# Substitutions in a nanobody directed at CutA

The target was the divalent-cation tolerance protein CutA from Candidatus Buchananbacteria.

Target sequence: MLVVINVTCRNRKEATVIARALLKKKLVACVNLAPVDSVYWWENKLVTSRETALACKTVARNVHAAMKLIEQLHSYGVPVITVEKVIANKKALDWAANVTNH

Starting nanobody, numbered sequentially like the target: QVQLVESGGGSAQPGGSLRLSCAVSGSISSIYRVGWFRQAPGKQRELVARIFSIDDTPNYADSVKGRFTISRDNGWNTVYLQSNSLKPEDSAVYYCNVLRYNEETGIINDYWGQGTQVTVSS

Structure prediction before any mutation:
Amino acid sequence: MLVVINVTCRNRKEATVIARALLKKKLVACVNLAPVDSVYWWENKLVTSRETALACKTVARNVHAAMKLIEQLHSYGVPVITVEKVIANKKALDWAANVTNH
Amino acid sequence: QVQLVESGGGSAQPGGSLRLSCAVSGSISSIYRVGWFRQAPGKQRELVARIFSIDDTPNYADSVKGRFTISRDNGWNTVYLQSNSLKPEDSAVYYCNVLRYNEETGIINDYWGQGTQVTVSS
């Protein structure tokens, strides 16, 4: 089963460090980085900030270890990490399973 | 391979200040973050403040924002926590923490000091 782990980071530098760490430990097959404008409540005010979103493709067995690594390296006190189960083409699923930890 | 020694703890009155120091020795290359955590009796260890090497912007727990300031020297040999406007709920053992991350190998090492007691009278 292919999954996507989503998390936003303070900036591209942080996102790149986390992405490379996940890939080097073979916890994810690939990571997409995208700049985003985030709007959220902070101290009773609506604020906007520029963040970098990570979309990390992996298989279900690696989710726990990947989330743990993200939490270790993430600069936010409580990063919001979400996981989506996705339907994927068979070749992509097989590739993700083959390049990541068993 | 990294040794951490905390100092500067002690007793304070409510509203008082203490400055904690952490001497960092050993292999200080590849430091990814430094920080302070605390643990009160019967509670879990919690983050107080930390600085990441990739961005020198400090991170604080909500309970200490505006009262505590983390800093470091330019050589990563000393990490400080300036603790102002102290409250009885700040009483805890304070631990210095260093995380090293080697980008080439992917190895993460997490180091902790012995702790220093901070006691704020009620």

All structures and binding outcomes described here were computed, and none was measured experimentally.

## Design 1: I54V, N59D and Y101M

In the starting binder, I54 in CDR2 lay against target K13 and E14, with a backbone hydrogen bond to K13. Binder N59 bonded to the backbone of target S75, and Y101 in CDR3 covered target V17 and A21. I54V, N59D and Y101M together lowered predicted affinity sharply. No reliable complex emerged, so the responsible substitution could not be identified, and the starting sequence remained the baseline.

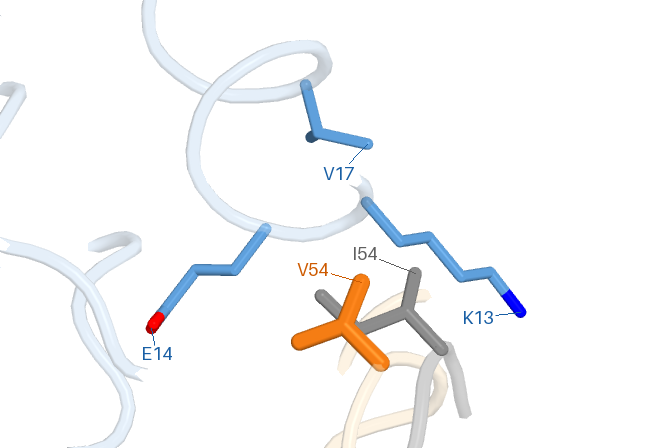
I54V beside target K13, E14 and V17, with the old side chain gray, the new one orange and target residues blue. These views use one predicted model apiece and draw its polar contacts as dashes; the discussion ignores those that don't recur across predictions.

## Design 2: T57W

Binder T57, in CDR2, only grazed target R10. Predicted binding with T57W improved, and this became the baseline. The tryptophan packed against R10, probably because its broad ring could reach and cover the long arginine side chain. Elsewhere, binder D55 gained a hydrogen bond to target N11, and binder I108 met target L73.

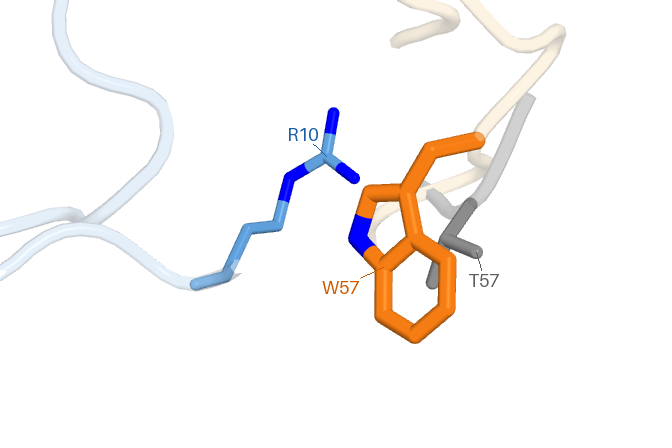
T57W with target R10.

## Design 3: R33K and G106V

Binder R33, in CDR1, hydrogen-bonded to the backbone of target Q72, while G106, in CDR3, used its own backbone to bond to target K25. In a word, the prediction for R33K with G106V was better, and both were carried forward. The lysine reached the backbones of target Q72 and H74, the valine packed among target A21, K24, K25 and L69, and binder E104 gained a salt bridge to K24. Either the extra hydrogen bonding or the added nonpolar contact could have accounted for the gain.

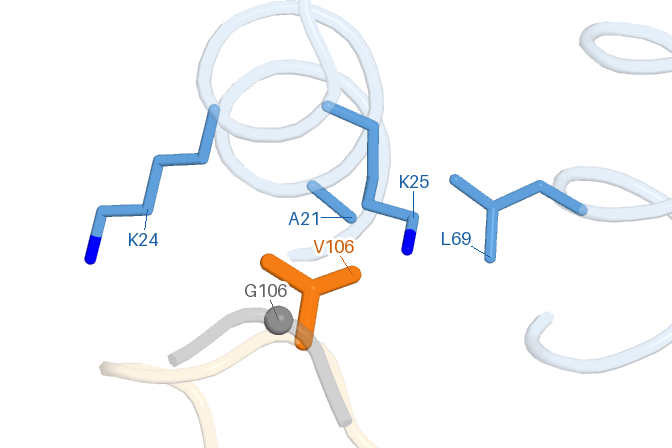
G106V among target A21, K24, K25 and L69.

## Design 4: D55T

Binder D55, in CDR2, formed a salt bridge with target R10 and a hydrogen bond with N11. Introducing D55T gave looser predicted binding, and the baseline stood. Threonine hardly reached either partner, although binder N59 recovered its bond to the backbone of target S75. In this setting, the neutral side chain apparently offered too little to replace the charge pair.

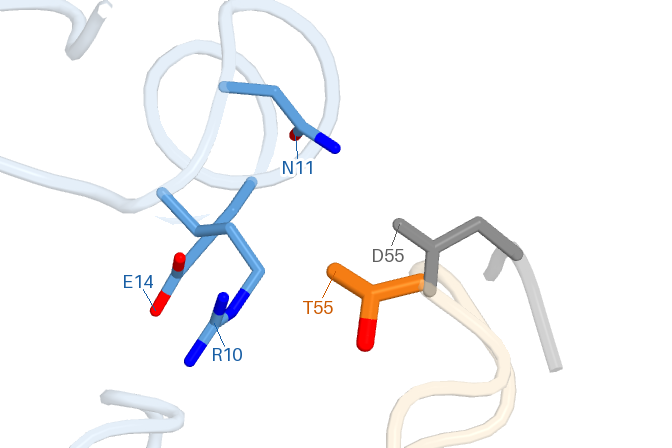
D55T near target R10, N11 and E14.

## Design 5: D55S and Y101N

D55S changed the same aspartate, while Y101N replaced a binder ring that now rested on target V17 and L73. Relative to the baseline, the pair made the predicted interaction much weaker and was discarded. The binder could not be placed with confidence. Losing a salt bridge and a hydrophobic contact together was a plausible cause, but their shares were unresolved.

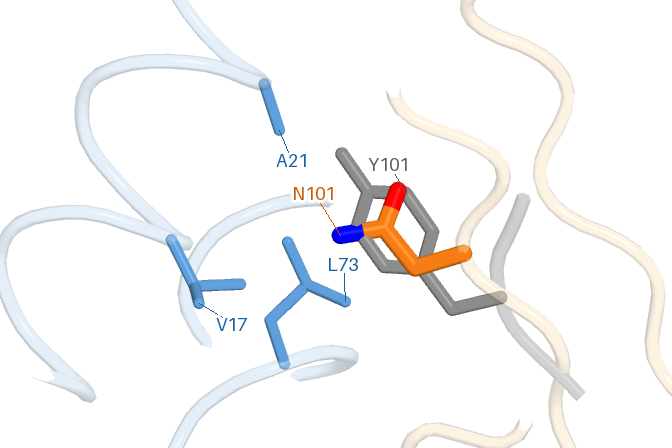
Y101N near target V17, A21 and L73.

## Design 6: Y32V, K33T and W57D

Binder Y32, in CDR1, lay on target V17 and L73 and hydrogen-bonded to the L73 backbone. Its neighbor K33 bonded to the backbones of target Q72 and H74, and binder W57 covered target R10. With Y32V, K33T and W57D, predicted affinity fell far below the baseline, and none was kept. No dependable structure was obtained, perhaps because three contacting side chains had been shortened at once.

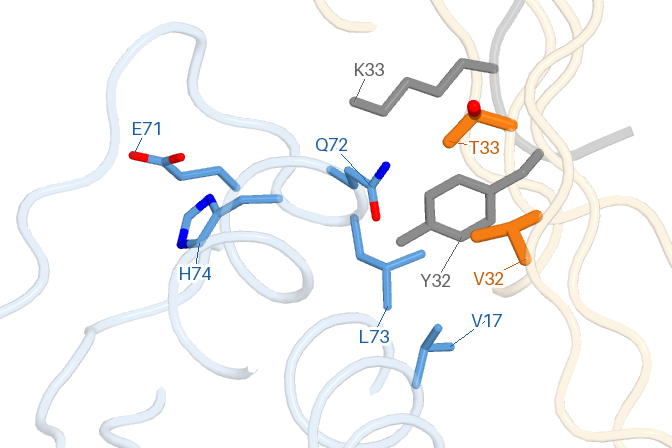
Y32V and K33T with target V17, E71, Q72, L73 and H74.

## Design 7: F52W and D55S

Binder F52, in CDR2, rested on target S75, and D55 still engaged target R10 and N11. Predicted binding with F52W and D55S worsened, leaving the baseline unchanged. The tryptophan touched target E14 as well as S75, but binder I54 lost its contact with E14 and the serine scarcely met R10. The larger ring may have displaced I54 while failing to compensate for the missing salt bridge.

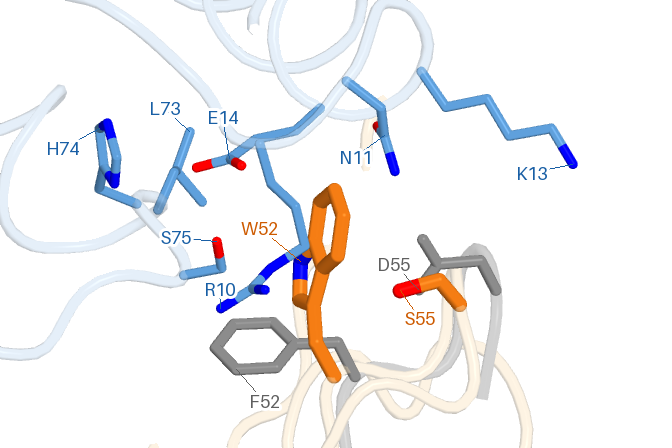
F52W and D55S with target R10, N11, K13, E14, L73, H74 and S75.

## Design 8: W57Y, Y101V and I108V

Binder W57 contacted target R10, Y101 contacted target V17 and L73, and I108, in CDR3, contacted target Q72 and L73. The computed verdict on W57Y, Y101V and I108V was worse, so they were dropped. Tyrosine preserved the R10 contact, but V101 only brushed L73 and V108 retained just Q72. The binder's K33 bond to target H74 and E104 bridge to target K24 also disappeared. Thinner coverage of the hydrophobic V17 and L73 patch seemed the likeliest explanation.

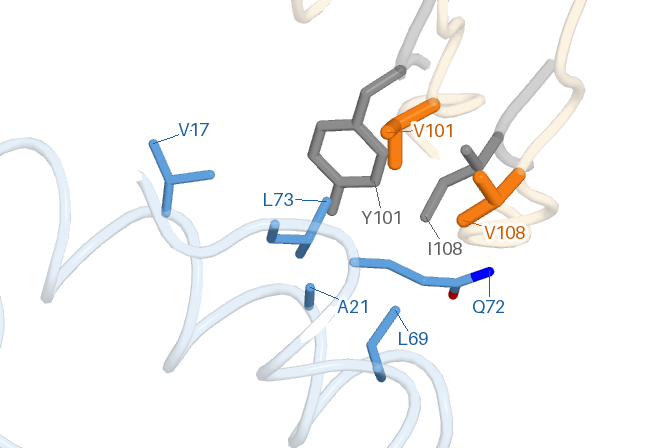
I108V and Y101V near target V17, A21, L69, Q72 and L73.

## Design 9: Y32N and V106G

Binder Y32 packed on target V17 and L73 and bonded to the latter's backbone, while V106 sat among target A21, K24, K25 and L69. Introducing Y32N and V106G loosened predicted binding greatly, and neither was retained. Asparagine made little contact, and glycine offered only a backbone bond to K25. Binder E103 gained a salt bridge to target R20 as E104 lost its bridge to K24. The new charge pair apparently could not offset the loss of packing at both sites.

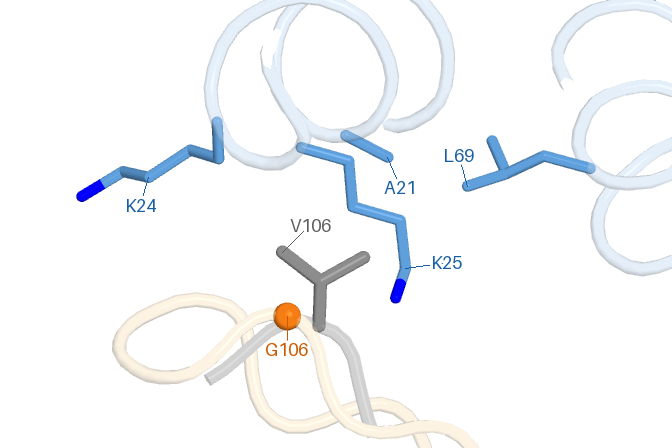
V106G among target A21, K24, K25 and L69.

## Design 10: L99F

Binder L99, in CDR3, made only glancing contact with target Q72. L99F left the predicted interaction about as strong as before and was not adopted here. The ring packed against target Q72 and L73, but three binder contacts lapsed: K33 with target H74, V106 with target L69, and I108 with target L73. Gains and losses appeared to cancel.

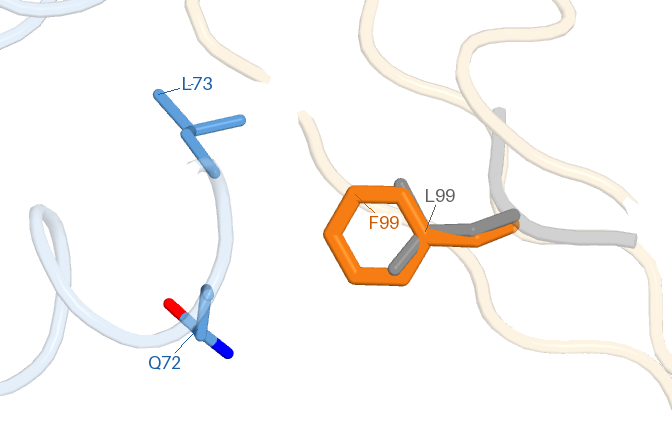
L99F beside target Q72 and L73.

## Design 11: F52S, D55T and L99F

In the baseline, binder F52 lay on target S75, D55 paired with target R10 and N11, and L99 grazed target Q72. Combining F52S, D55T and L99F raised predicted affinity and established a new baseline.

S52 still touched S75, and F99 packed on Q72 and L73. T55 now lay against target R10, E14 and S75, hydrogen-bonding to S75, while binder W57 reached target Y76. A potentially repulsive approach between binder D62 and target E43 vanished, as did the binder's E104 bridge to target K24 and V106 contact with target L69. Since D55T alone had been unfavorable and L99F neutral, the small serine may have made room for threonine to settle against the target. F52S was never examined alone, however, so the credit belonged to the combination.

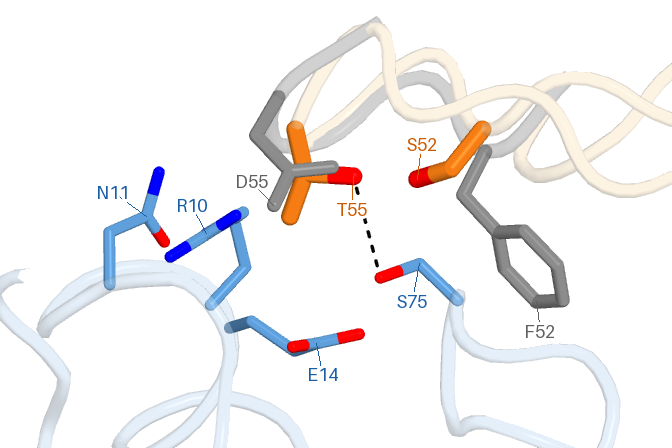
D55T and F52S with target R10, N11, E14 and S75, the old binder superimposed on the new pose.

## Design 12: K33L

Binder K33 hydrogen-bonded to the backbones of target Q72 and H74. Predicted binding with K33L worsened, and lysine was kept. Leucine barely reached target Q72, H74 and S75, and binder T55 lost its packing on S75. The site probably needed a donor for its backbone carbonyls, which a hydrocarbon side chain could not supply.

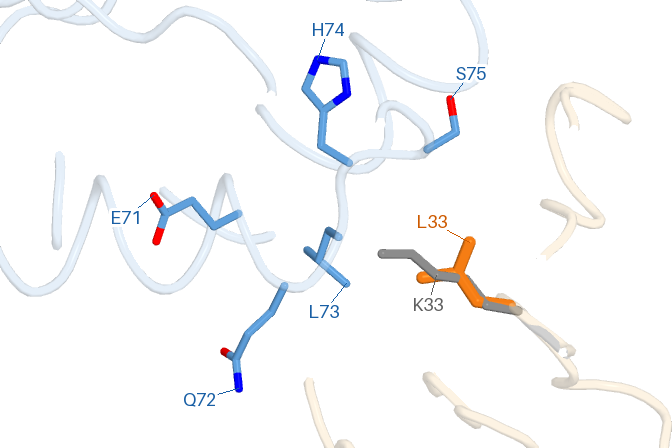
K33L near target E71, Q72, L73, H74 and S75.

## Design 13: S30G and P58I

Neither binder S30, in CDR1, nor P58, in CDR2, touched the target consistently. S30G with P58I was predicted to be better, and the pair entered the baseline. The new residues made no steady contacts either, yet binder W57 gained target W42, N59 bonded to the backbone of target G77, and E104 regained its bridge to target K24. The effect seemed indirect: adding glycine or removing proline may have let the loops adjust, though the two were not separated.

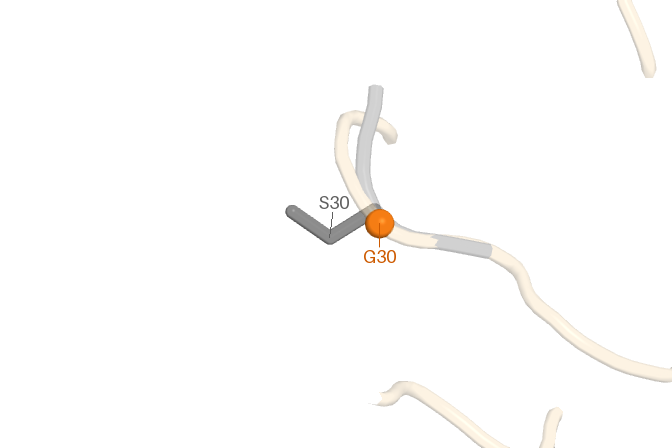
S30G, with no target residue close enough to be drawn.

## Design 14: K33T

Binder K33 still bonded to the backbones of target Q72 and H74. Introducing K33T gave looser predicted binding, so the baseline held. Threonine had no lasting target contact, and binder F99 lost target Q72. Although its hydroxyl could donate a hydrogen bond, it was presumably too short. Together with K33L, this suggested that the position required both reach and a polar tip.

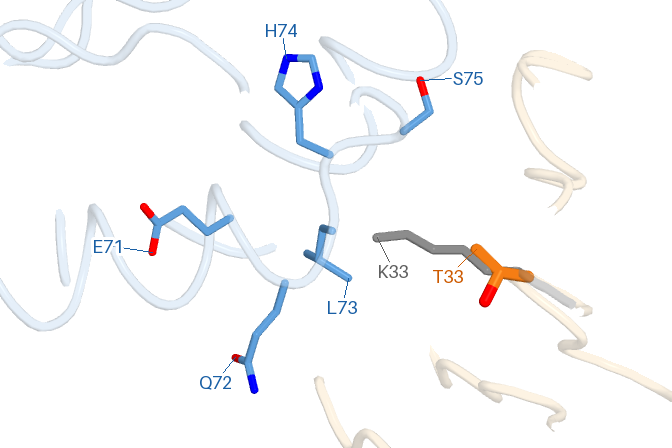
K33T near target E71, Q72, L73, H74 and S75.

## Design 15: S52R, F99Y and Y101H

Binder S52 touched target S75, F99 lay on target Q72 and L73, and Y101 covered target V17 and L73. S52R, F99Y and Y101H made the predicted interaction far weaker than the baseline and were rejected. No trustworthy pose was found. Crowding by arginine and more polar rings near L73 were both possible causes, but there were no contacts to distinguish them.

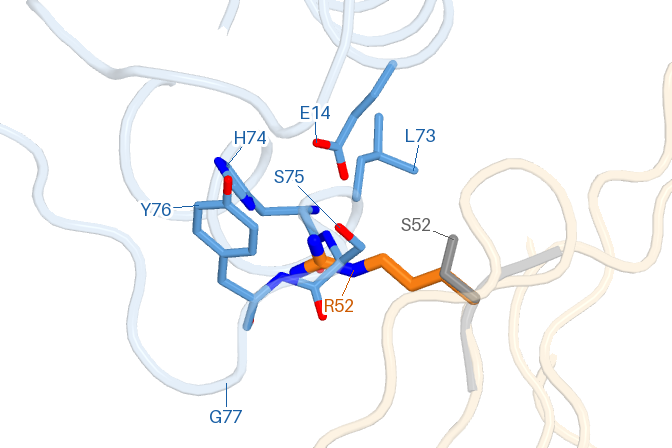
S52R with target E14, L73, H74, S75, Y76 and G77, the variant superimposed on the earlier design's pose.

## Design 16: Y32T, I54L and N59L

Binder Y32 engaged target V17 and L73, I54 packed on target K13 and E14, and N59 bonded to the backbones of target S75 and G77. Y32T, I54L and N59L lowered predicted affinity and were not carried forward. T32 lost steady contact. L54 shifted to target K13 and V17, with a backbone bond to N11, and L59 traded hydrogen bonds for packing on target Y76 and G77. Binder R50 gained a bond to the S75 backbone and I108 met L73, but E104 lost target K24. The rearranged contacts apparently did not repay the loss of the tyrosine and the asparagine's bonds.

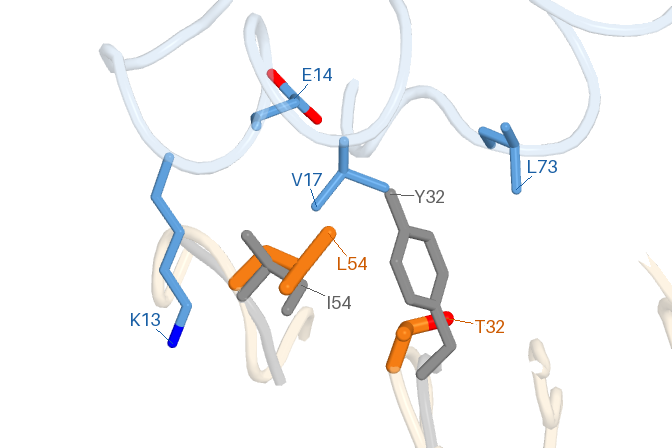
I54L and Y32T with target K13, E14, V17 and L73.

## Design 17: Y101N and V106Y

Binder Y101 covered target V17 and L73, and V106 lay against target A21, K24 and K25. Predicted binding with Y101N and V106Y worsened, and the baseline was retained. N101 kept only L73, while Y106 packed on target R20, A21 and K24 and made a backbone bond to K25. Binder E103 and E104 lost their bonds to K24, and I108 lost target Q72. The bulky tyrosine may have displaced CDR3, although losing the ring at 101 could also explain the decline.

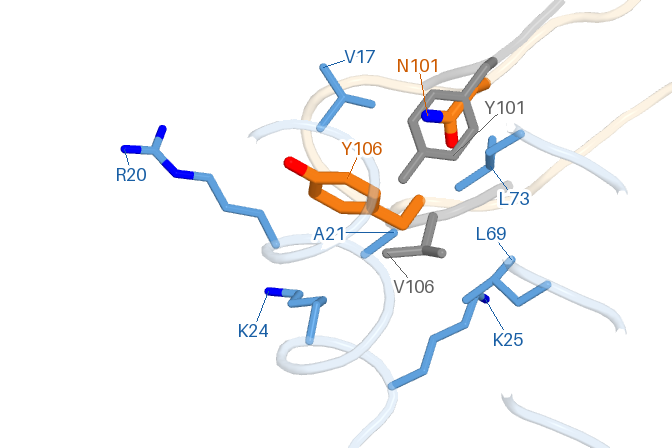
V106Y and Y101N with target V17, R20, A21, K24, K25, L69 and L73.

## The resulting binder and what CutA favored

Design 13 was the best overall, with a confidently modelled interface and far better predicted binding than the start. It carried S30G, R33K, F52S, D55T, T57W, P58I, L99F and G106V.

Final sequence: QVQLVESGGGSAQPGGSLRLSCAVSGSISGIYKVGWFRQAPGKQRELVARISSITDWINYADSVKGRFTISRDNGWNTVYLQSNSLKPEDSAVYYCNVFRYNEETVIINDYWGQGTQVTVSS

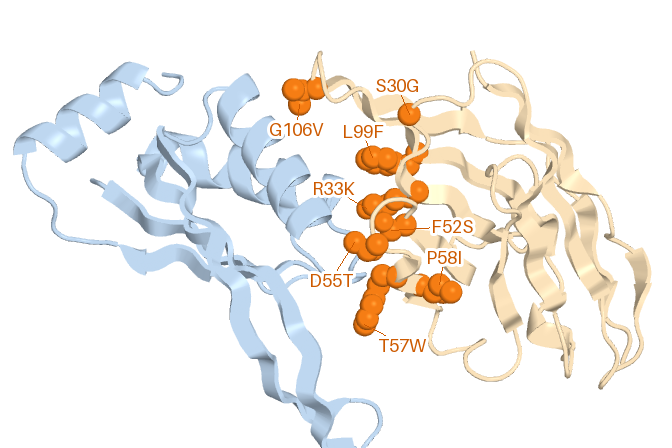
The whole final complex, with the target pale blue, the binder pale orange and side chains that differ from the start as orange spheres.

On the target's helices, the predictions favored aromatic coverage of V17 and L73 by binder Y32 and Y101, with F99 and I108 alongside at target Q72. Every design replacing either tyrosine fared worse, though always with other substitutions present. Binder position 106 suited a compact hydrophobic residue against target A21, K24 and K25, with E103 and E104 bonding to K24. Position 33 needed a long hydrogen-bond donor, such as lysine, for the backbone of target Q72 and H74.

Along the target's loops, the predictions favored tryptophan at binder position 57 against target R10, W42, S75 and Y76, and asparagine at 59 for the backbone of S75 and G77, with binder I54 resting on helical K13 and E14 nearby. Position 55 depended on context: aspartate was preferred alongside F52, whereas threonine succeeded together with S52 and F99. Glycine at 30 and isoleucine at 58 helped as a pair without touching the target.

The predictions argued against short or nonpolar residues at binder position 33, shrinking the rings over target V17 and L73, and removing the charge at 55 in isolation. More tentatively, they disfavored enlarging position 52 and placing glycine or a bulky ring at 106.